The target is a bacterial protein annotated as CD-NTase-associated protein 12/Pycsar effector protein TIR domain-containing protein, and the sequence here may be one domain of it. The site is a surface of strands and loops, with a few helical residues, where aromatic and aliphatic side chains lie among polar and charged ones.

Target sequence: MSKCKFYLIRSKKSEEMVDGLQQIALGCENRADAHGFLWIDAENNIRQIQLLFGEIVLEWFAGKGMKCSRTNRDLEVPEGIGYQKGARILHPLEDTTLIESVLEEVRNAEFPPEWSAKILEKF

Starting binder, a 115-residue nanobody (VHH): QLQLVESGGGLVQAGGSMRLSCAASRNIEDYPTGWHRQAPGKQRELVAKIHDGHIYYADSVKGRFTISRDNTKNTVYLQMNSLKVEDTAVYYCAAIDIWRWAYYWGQGTQVTVSS

Predicted complex (target, then binder):
Amino acid sequence: MSKCKFYLIRSKKSEEMVDGLQQIALGCENRADAHGFLWIDAENNIRQIQLLFGEIVLEWFAGKGMKCSRTNRDLEVPEGIGYQKGARILHPLEDTTLIESVLEEVRNAEFPPEWSAKILEKF
Amino acid sequence: QLQLVESGGGLVQAGGSMRLSCAASRNIEDYPTGWHRQAPGKQRELVAKIHDGHIYYADSVKGRFTISRDNTKNTVYLQMNSLKVEDTAVYYCAAIDIWRWAYYWGQGTQVTVSS
């Protein structure tokens, strides 16, 4: 499997500060079911990272550390309709083999140069 | 709610060309948008994706397929040249609202390549 190639998504939402944080979105060039978010404070420090790989959500929080979860999002294609069907519940992932495989995927991923070192050091 | 409608599929001889269209019900400029396909008995695979100057092609179609977007028509195209029997599949258009974790899919259009 090719390593994920993340890129910065330009968005007007990224220009907003909410509770002192700017939210930056990451797209994945070569994988349809992967994307991410960074939350950046006014001093340009990462306060939260969220990376999604299909149904698996890997998060990092300043002061709390890493969490890995499975979403119950339905990834099946709806017949005859063009609307999304999404999960809103995160279930903590307890499968250590699966968690380590997701961490390996993050460590092998390409991130935007501006953020790559800061992201990788958290995992 | 975003709707996606594929068109342009059908039967074509190997070596031929076909153009698929994906019409969106509203502006999709900010959405990563692409084409997936699913052949009988196989898992759905990403074929091509376009977003914000980033274009991806699966190795199996690189050089033969071209993805493009017309934002004035809210439409994404897949130009398929030098078609092979192994390109036979149902082709699905998909768009991703990353901010909402929302995936929008079309109903699919059949492409059948005969030898």

All structures and outcomes here come from computation, with nothing measured at the bench. Numbering runs sequentially along each chain and follows no antibody scheme. Each candidate is made from the incumbent, the best design so far, and compared with it.

## Candidate 1: I98Y

I98Y, in CDR3, gives a predicted loss. Ile98 rests against the target's Ile9, His35 and Phe37, a largely nonpolar patch suited to a compact hydrophobic side chain. Tyrosine may be too bulky there, but the variant has no reliable bound model to confirm this.

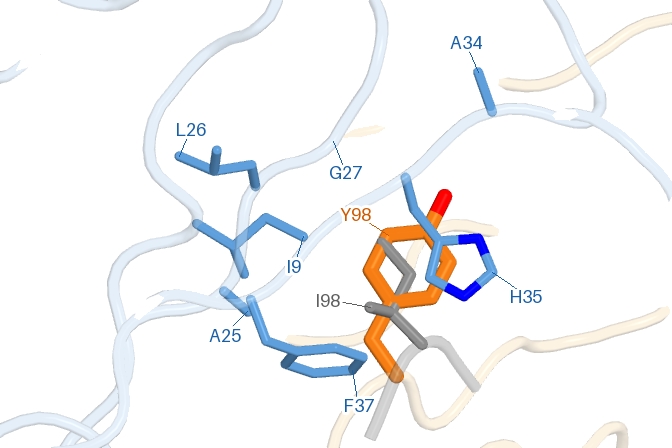
I98Y near target Ile9, His35 and Phe37, with the old side chain in gray, the new one in orange and target residues in blue. Each close-up shows one of several predicted models, with close polar atoms joined by dashes; the text goes by what most predictions agree on, which may be fewer bonds.

## Candidate 2: W101F and A102S

Making W101F and A102S together in CDR3 leads to a predicted loss. Trp101 lies against target Phe37, Gln50, Leu52, Val57, Arg73 and Leu90, and its backbone hydrogen-bonds to Arg73. Ala102 only grazes target Arg73 and Gln84. The smaller ring is the natural suspect, though the mutations are not separated and their new contacts are uncertain.

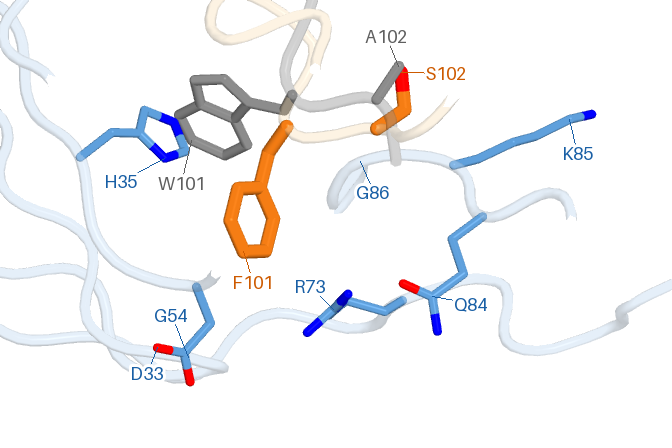
W101F and A102S with target His35, Arg73 and Gln84.

## Candidate 3: Y56H and I96L

The pair Y56H in CDR2 and I96L in CDR3 comes out as a predicted loss. Tyr56 covers target Glu29 and Asn30, while Ile96 meets Ala32 in the same target loop. A smaller ring or a shifted branch point could loosen that fit, but the variant cannot be placed with confidence, and neither mutation can be singled out.

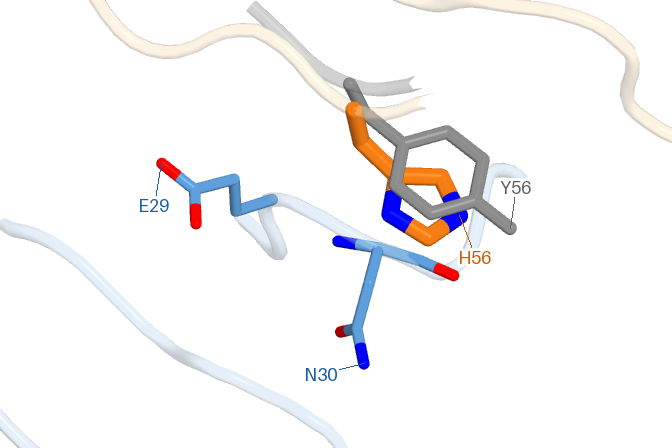
Y56H beside target Glu29 and Asn30.

## Candidate 4: Y103S

With Y103S in CDR3, the result is a predicted loss. Tyr103 leans on target Asp33 and Arg73 and shares a main-chain hydrogen bond with target Gln84. Serine could keep that bond in principle, so the ring may be useful in this particular background. Where the serine ends up is unclear.

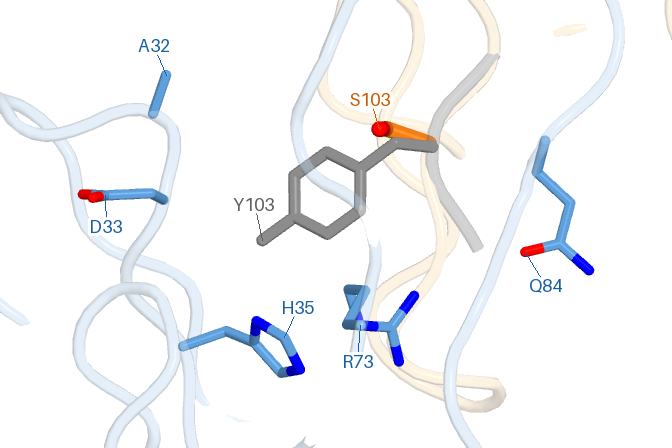
Y103S, laid onto the earlier design's pose, with target Asp33, Arg73 and Gln84.

## Candidate 5: W101F

W101F alone produces a predicted loss, so it does not need A102S to do harm. Phenylalanine stays aromatic but probably cannot span the surface that tryptophan covers, including target Phe37, Val57 and Leu90. No dependable complex emerges for the variant.

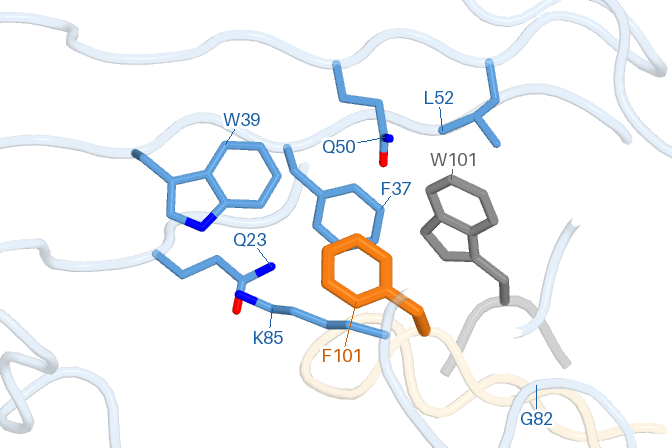
W101F near target Phe37, Gln50 and Leu52.

## Candidate 6: H51G

The CDR2 mutation H51G brings a predicted loss. His51 hydrogen-bonds to target Tyr7 and nestles against both it and target Ile9. Glycine removes the ring that does both jobs and may also make the loop more flexible, although its binding geometry is unresolved.

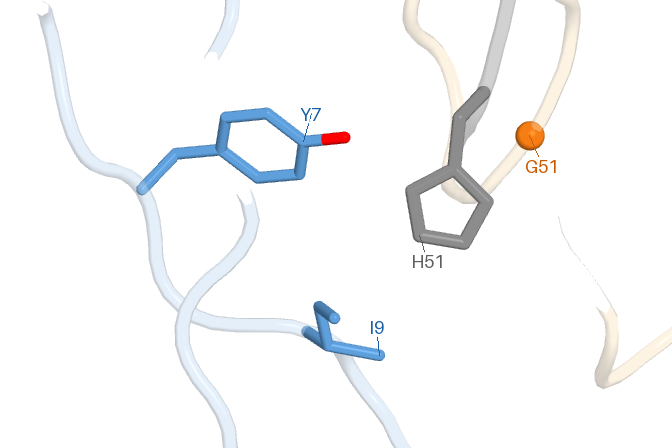
H51G with target Tyr7 and Ile9.

## Candidate 7: H54N and W101F

Combining H54N in CDR2 with W101F causes a large predicted loss. His54 sits against target Tyr7 and Glu29 and hydrogen-bonds to the latter, so this candidate disturbs CDR2 as well as the broad Trp101 contact. The new arrangement is uncertain, but the drop exceeds that of W101F alone, suggesting that H54N adds a cost.

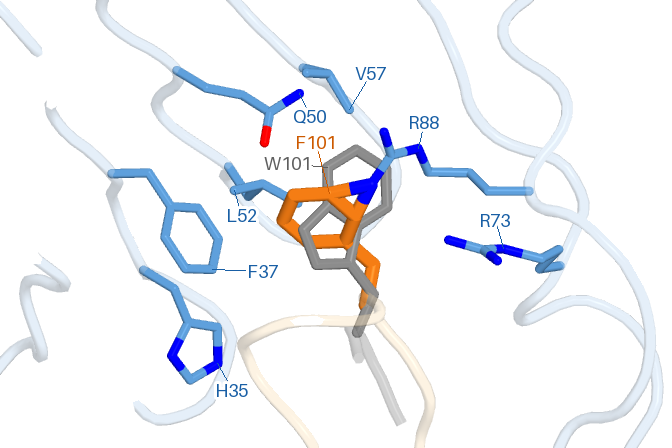
W101F among target Phe37, Gln50, Leu52 and Val57.

## Candidate 8: H54I and Y103T

H54I with Y103T registers as a predicted loss. Isoleucine cannot reproduce the histidine's hydrogen bond to target Glu29, and threonine has less reach than tyrosine toward target Asp33 and Arg73. Either could be responsible, and there is no trustworthy model of the new contacts.

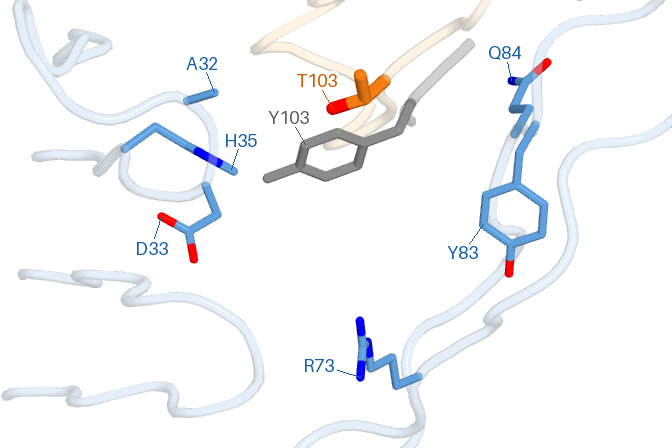
Y103T near target Asp33, Arg73 and Gln84.

## Candidate 9: D52W and W99R

For D52W in CDR2 plus W99R in CDR3, a loss is predicted. Asp52 only brushes target Leu8 and Arg10, whereas Trp99 spreads across target Ser11, Lys13, Gln23, Ala25 and Phe37. Arginine would bring positive charge near that lysine, and the added tryptophan might crowd the edge of the site. With the binder's placement in doubt, both remain guesses.

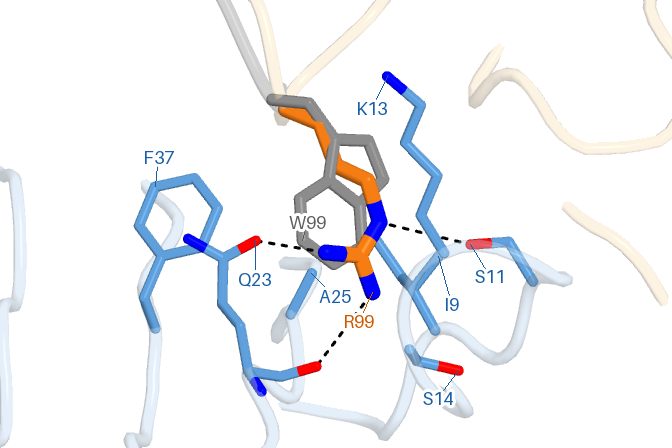
W99R with target Ser11, Lys13, Gln23 and Phe37.

## Candidate 10: W99L

W99L by itself ends in a predicted loss. Leucine is hydrophobic and adds no charge near target Lys13, yet it does not stand in for tryptophan. Its own contacts are unsettled, but the result suggests that this mixed patch favors a broad, flat ring.

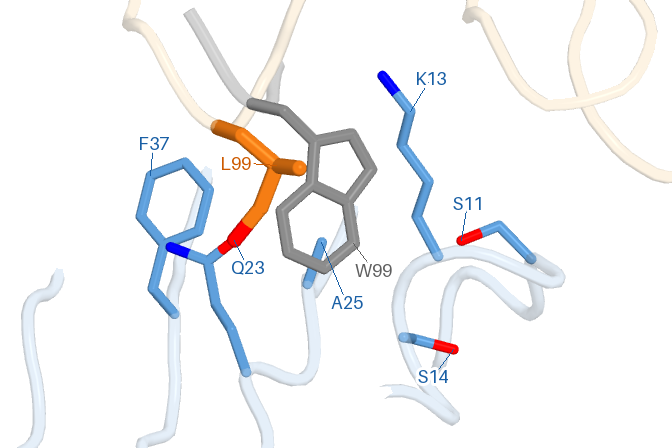
W99L beside target Lys13, Gln23, Ala25 and Phe37.

## Candidate 11: Y103L

Y103L yields a predicted loss, with no well-defined bound arrangement. Leucine retains more nonpolar bulk than serine, but in the starting background that is apparently not enough to replace the tyrosine against target Asp33 and Arg73.

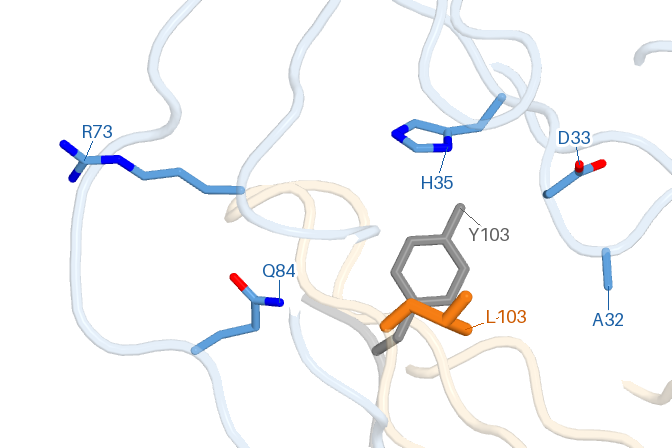
Y103L with target Asp33, Arg73 and Gln84.

## Candidate 12: Y104S

At the end of CDR3, Y104S gives a predicted loss, and the starting design remains the incumbent. Tyr104 lies against target Tyr83. Serine probably forfeits that contact between aromatic residues, though the variant's position is too uncertain to say.

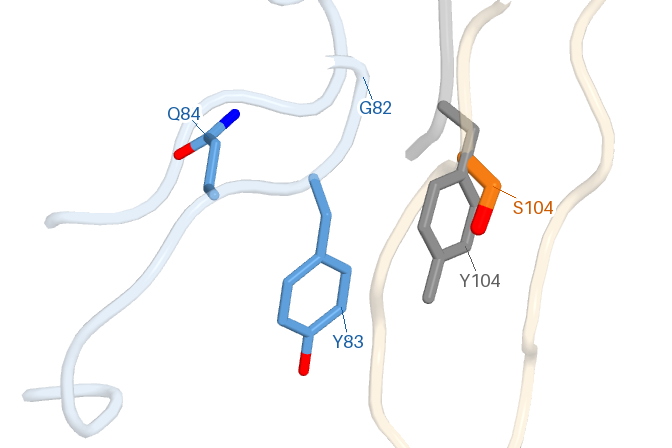
Y104S near target Gly82, Tyr83 and Gln84.

## Candidate 13: I96E

I96E in CDR3 gives a predicted gain and is carried forward. Glutamate touches target Ala32, as isoleucine does. Elsewhere, binder Lys49 leaves target Glu29, binder Ile98 leaves target Ile9, and the Trp101 backbone loses its hydrogen bond to target Arg73. No salt bridge appears for the new carboxylate, and the contacts do not explain the gain.

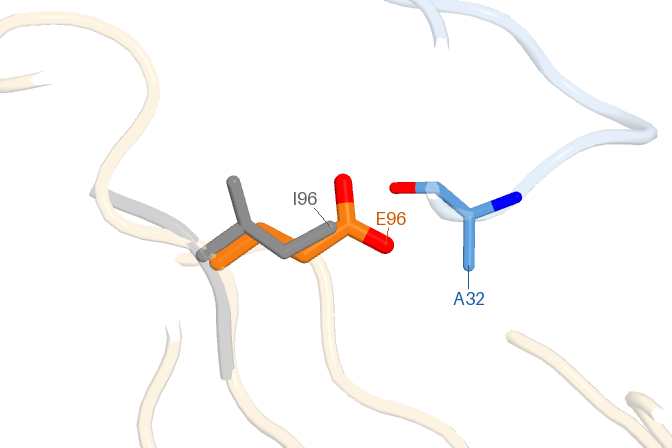
I96E beside target Ala32.

## Candidate 14: Y103I

Adding Y103I produces a predicted gain, so the incumbent now carries I96E and Y103I. The tyrosine's contact with target Arg73 gives way to an isoleucine contact with target Gln84, and the main-chain bond to Gln84 persists. Binder Lys49 returns to target Glu29, while binder Gln1 leaves target Tyr83.

With Glu96 present, the tyrosine already lacks its contact with target Asp33, so it may be easier to replace. The earlier substitutions here all have Ile96, which prevents a clean comparison of isoleucine with leucine.

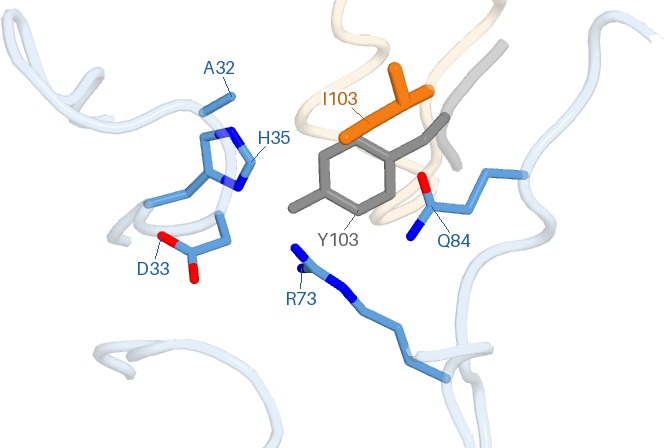
Y103I with target Asp33, Arg73 and Gln84.

## Candidate 15: E96D

E96D results in a large predicted loss. Aspartate keeps the charge but is a methylene shorter and hardly reaches target Ala32. Binder Trp101 also loses a main-chain bond to target Gly86, and binder Ile103 and Trp105 lose their packing against target Gln84 and Gly82, respectively. A new salt bridge from binder Asp52 to target Arg10 does not compensate. Reach at position 96 may help seat CDR3, and charge alone appears insufficient.

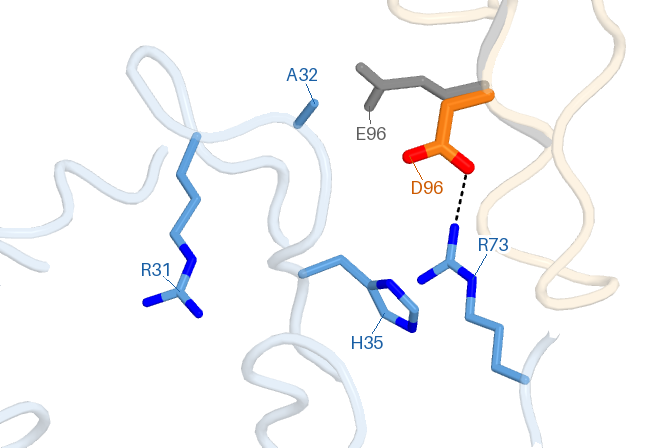
E96D near target Arg31, Ala32 and Arg73.

## Candidate 16: G53D and I103S

Together, G53D in CDR2 and I103S deliver a predicted gain, and both join Glu96 in the incumbent. Position 53 has no lasting target contact before or after. Ser103 keeps the main-chain bond to target Gln84 without the isoleucine's packing, while binder Arg44 and Lys49 let go of target Val77 and Glu29, respectively.

These contacts do not account for the gain, and neither mutation can take the credit alone. Serine at 103 is a predicted loss in candidate 4, so its effect seems to depend on the surrounding sequence.

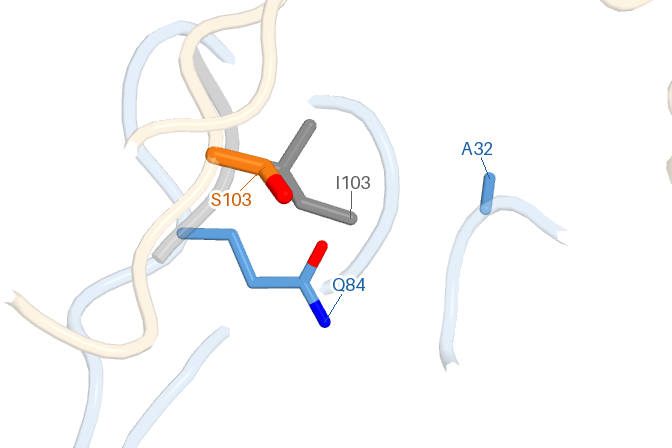
I103S with target Ala32 and Gln84.

## Candidate 17: W101F

On this incumbent, W101F is a large predicted loss. Trp101 now hydrogen-bonds to target His35 and fits against target His35, Gln50, Val57, Arg88 and Leu90. Phenylalanine retains His35 and Arg88 and picks up target Phe37 and Leu52, but gives up the rest, including the hydrogen bond. Binder Trp105 gains a contact with target Gln84. Both the size of the indole and its NH donor plausibly matter.

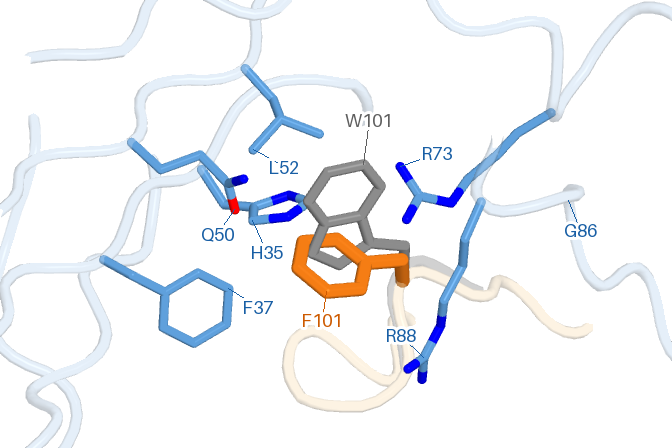
W101F among target His35, Phe37, Leu52 and Arg88.

## Candidate 18: H54N

H54N on its own brings a large predicted loss. Asparagine still meets target Tyr7 but loses both the packing and the hydrogen bond with target Glu29. The bond from binder Trp101 to target His35 disappears too. An amide can form hydrogen bonds, but it seems to lack the reach and shape that let histidine bridge Tyr7 and Glu29.

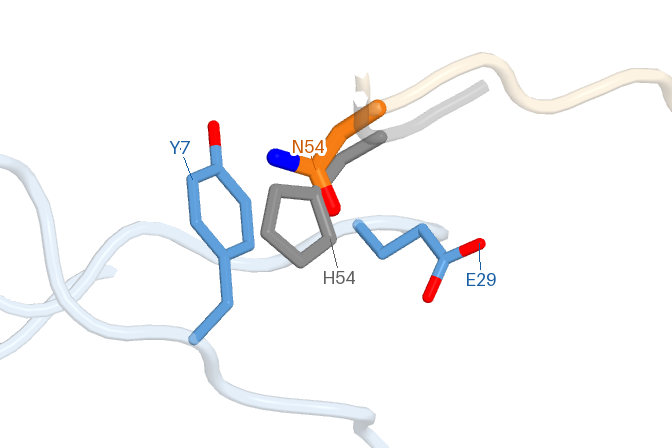
H54N with target Tyr7 and Glu29.

## Candidate 19: H51G and W101F

Pairing H51G with W101F leads to a large predicted loss. It removes the side chains that hydrogen-bond to target Tyr7 and His35, and no convincing bound structure results. This agrees with the predicted losses for each mutation alone.

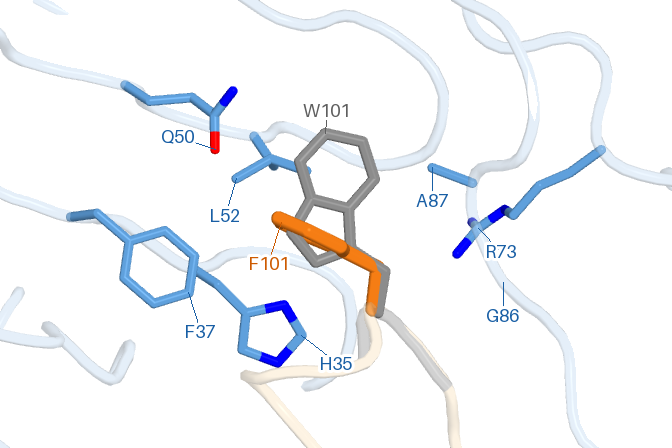
W101F near target His35, Phe37 and Gln50.

## The overall result

The best design is candidate 16, a large predicted gain over the start with a confidently modelled interface. Its net mutations are G53D, I96E and Y103S.

Final sequence: QLQLVESGGGLVQAGGSMRLSCAASRNIEDYPTGWHRQAPGKQRELVAKIHDDHIYYADSVKGRFTISRDNTKNTVYLQMNSLKVEDTAVYYCAAEDIWRWASYWGQGTQVTVSS

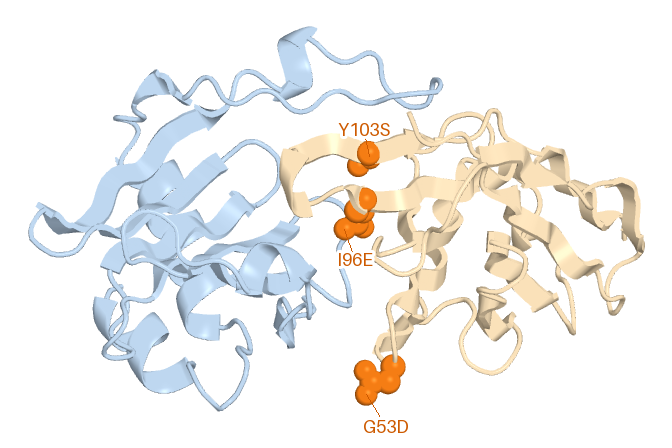
The whole final complex, with the target in pale blue, the binder in pale orange and the side chains that differ from the start as orange spheres.

The predictions favor a binder that lays large CDR3 rings across the target's strands: Trp99 over target Gln23, Ala25 and Phe37, and Trp101 hydrogen-bonded to target His35. Compact Ile98 fits beside them, and Tyr104 meets target Tyr83. In CDR2, they favor histidines at 51 and 54, which combine ring contact with hydrogen bonds to target Tyr7 and Glu29, respectively. Binder Tyr56 covers target Glu29 and Asn30. Binder Lys49 bonds to the backbone of target Cys28 and Arg31, and binder Trp105 to that of target Gly82, though neither is varied here.

Glutamate is the favored residue tried at 96. Position 103 keeps its main-chain bond to target Gln84 as tyrosine, isoleucine or serine, with serine favored only alongside Glu96 and Asp53. The predictions argue against shrinking either CDR3 tryptophan, replacing the CDR2 histidines, putting tyrosine at 98 or removing the ring at 104. Even the conservative-looking W101F and E96D can carry large predicted losses against this target.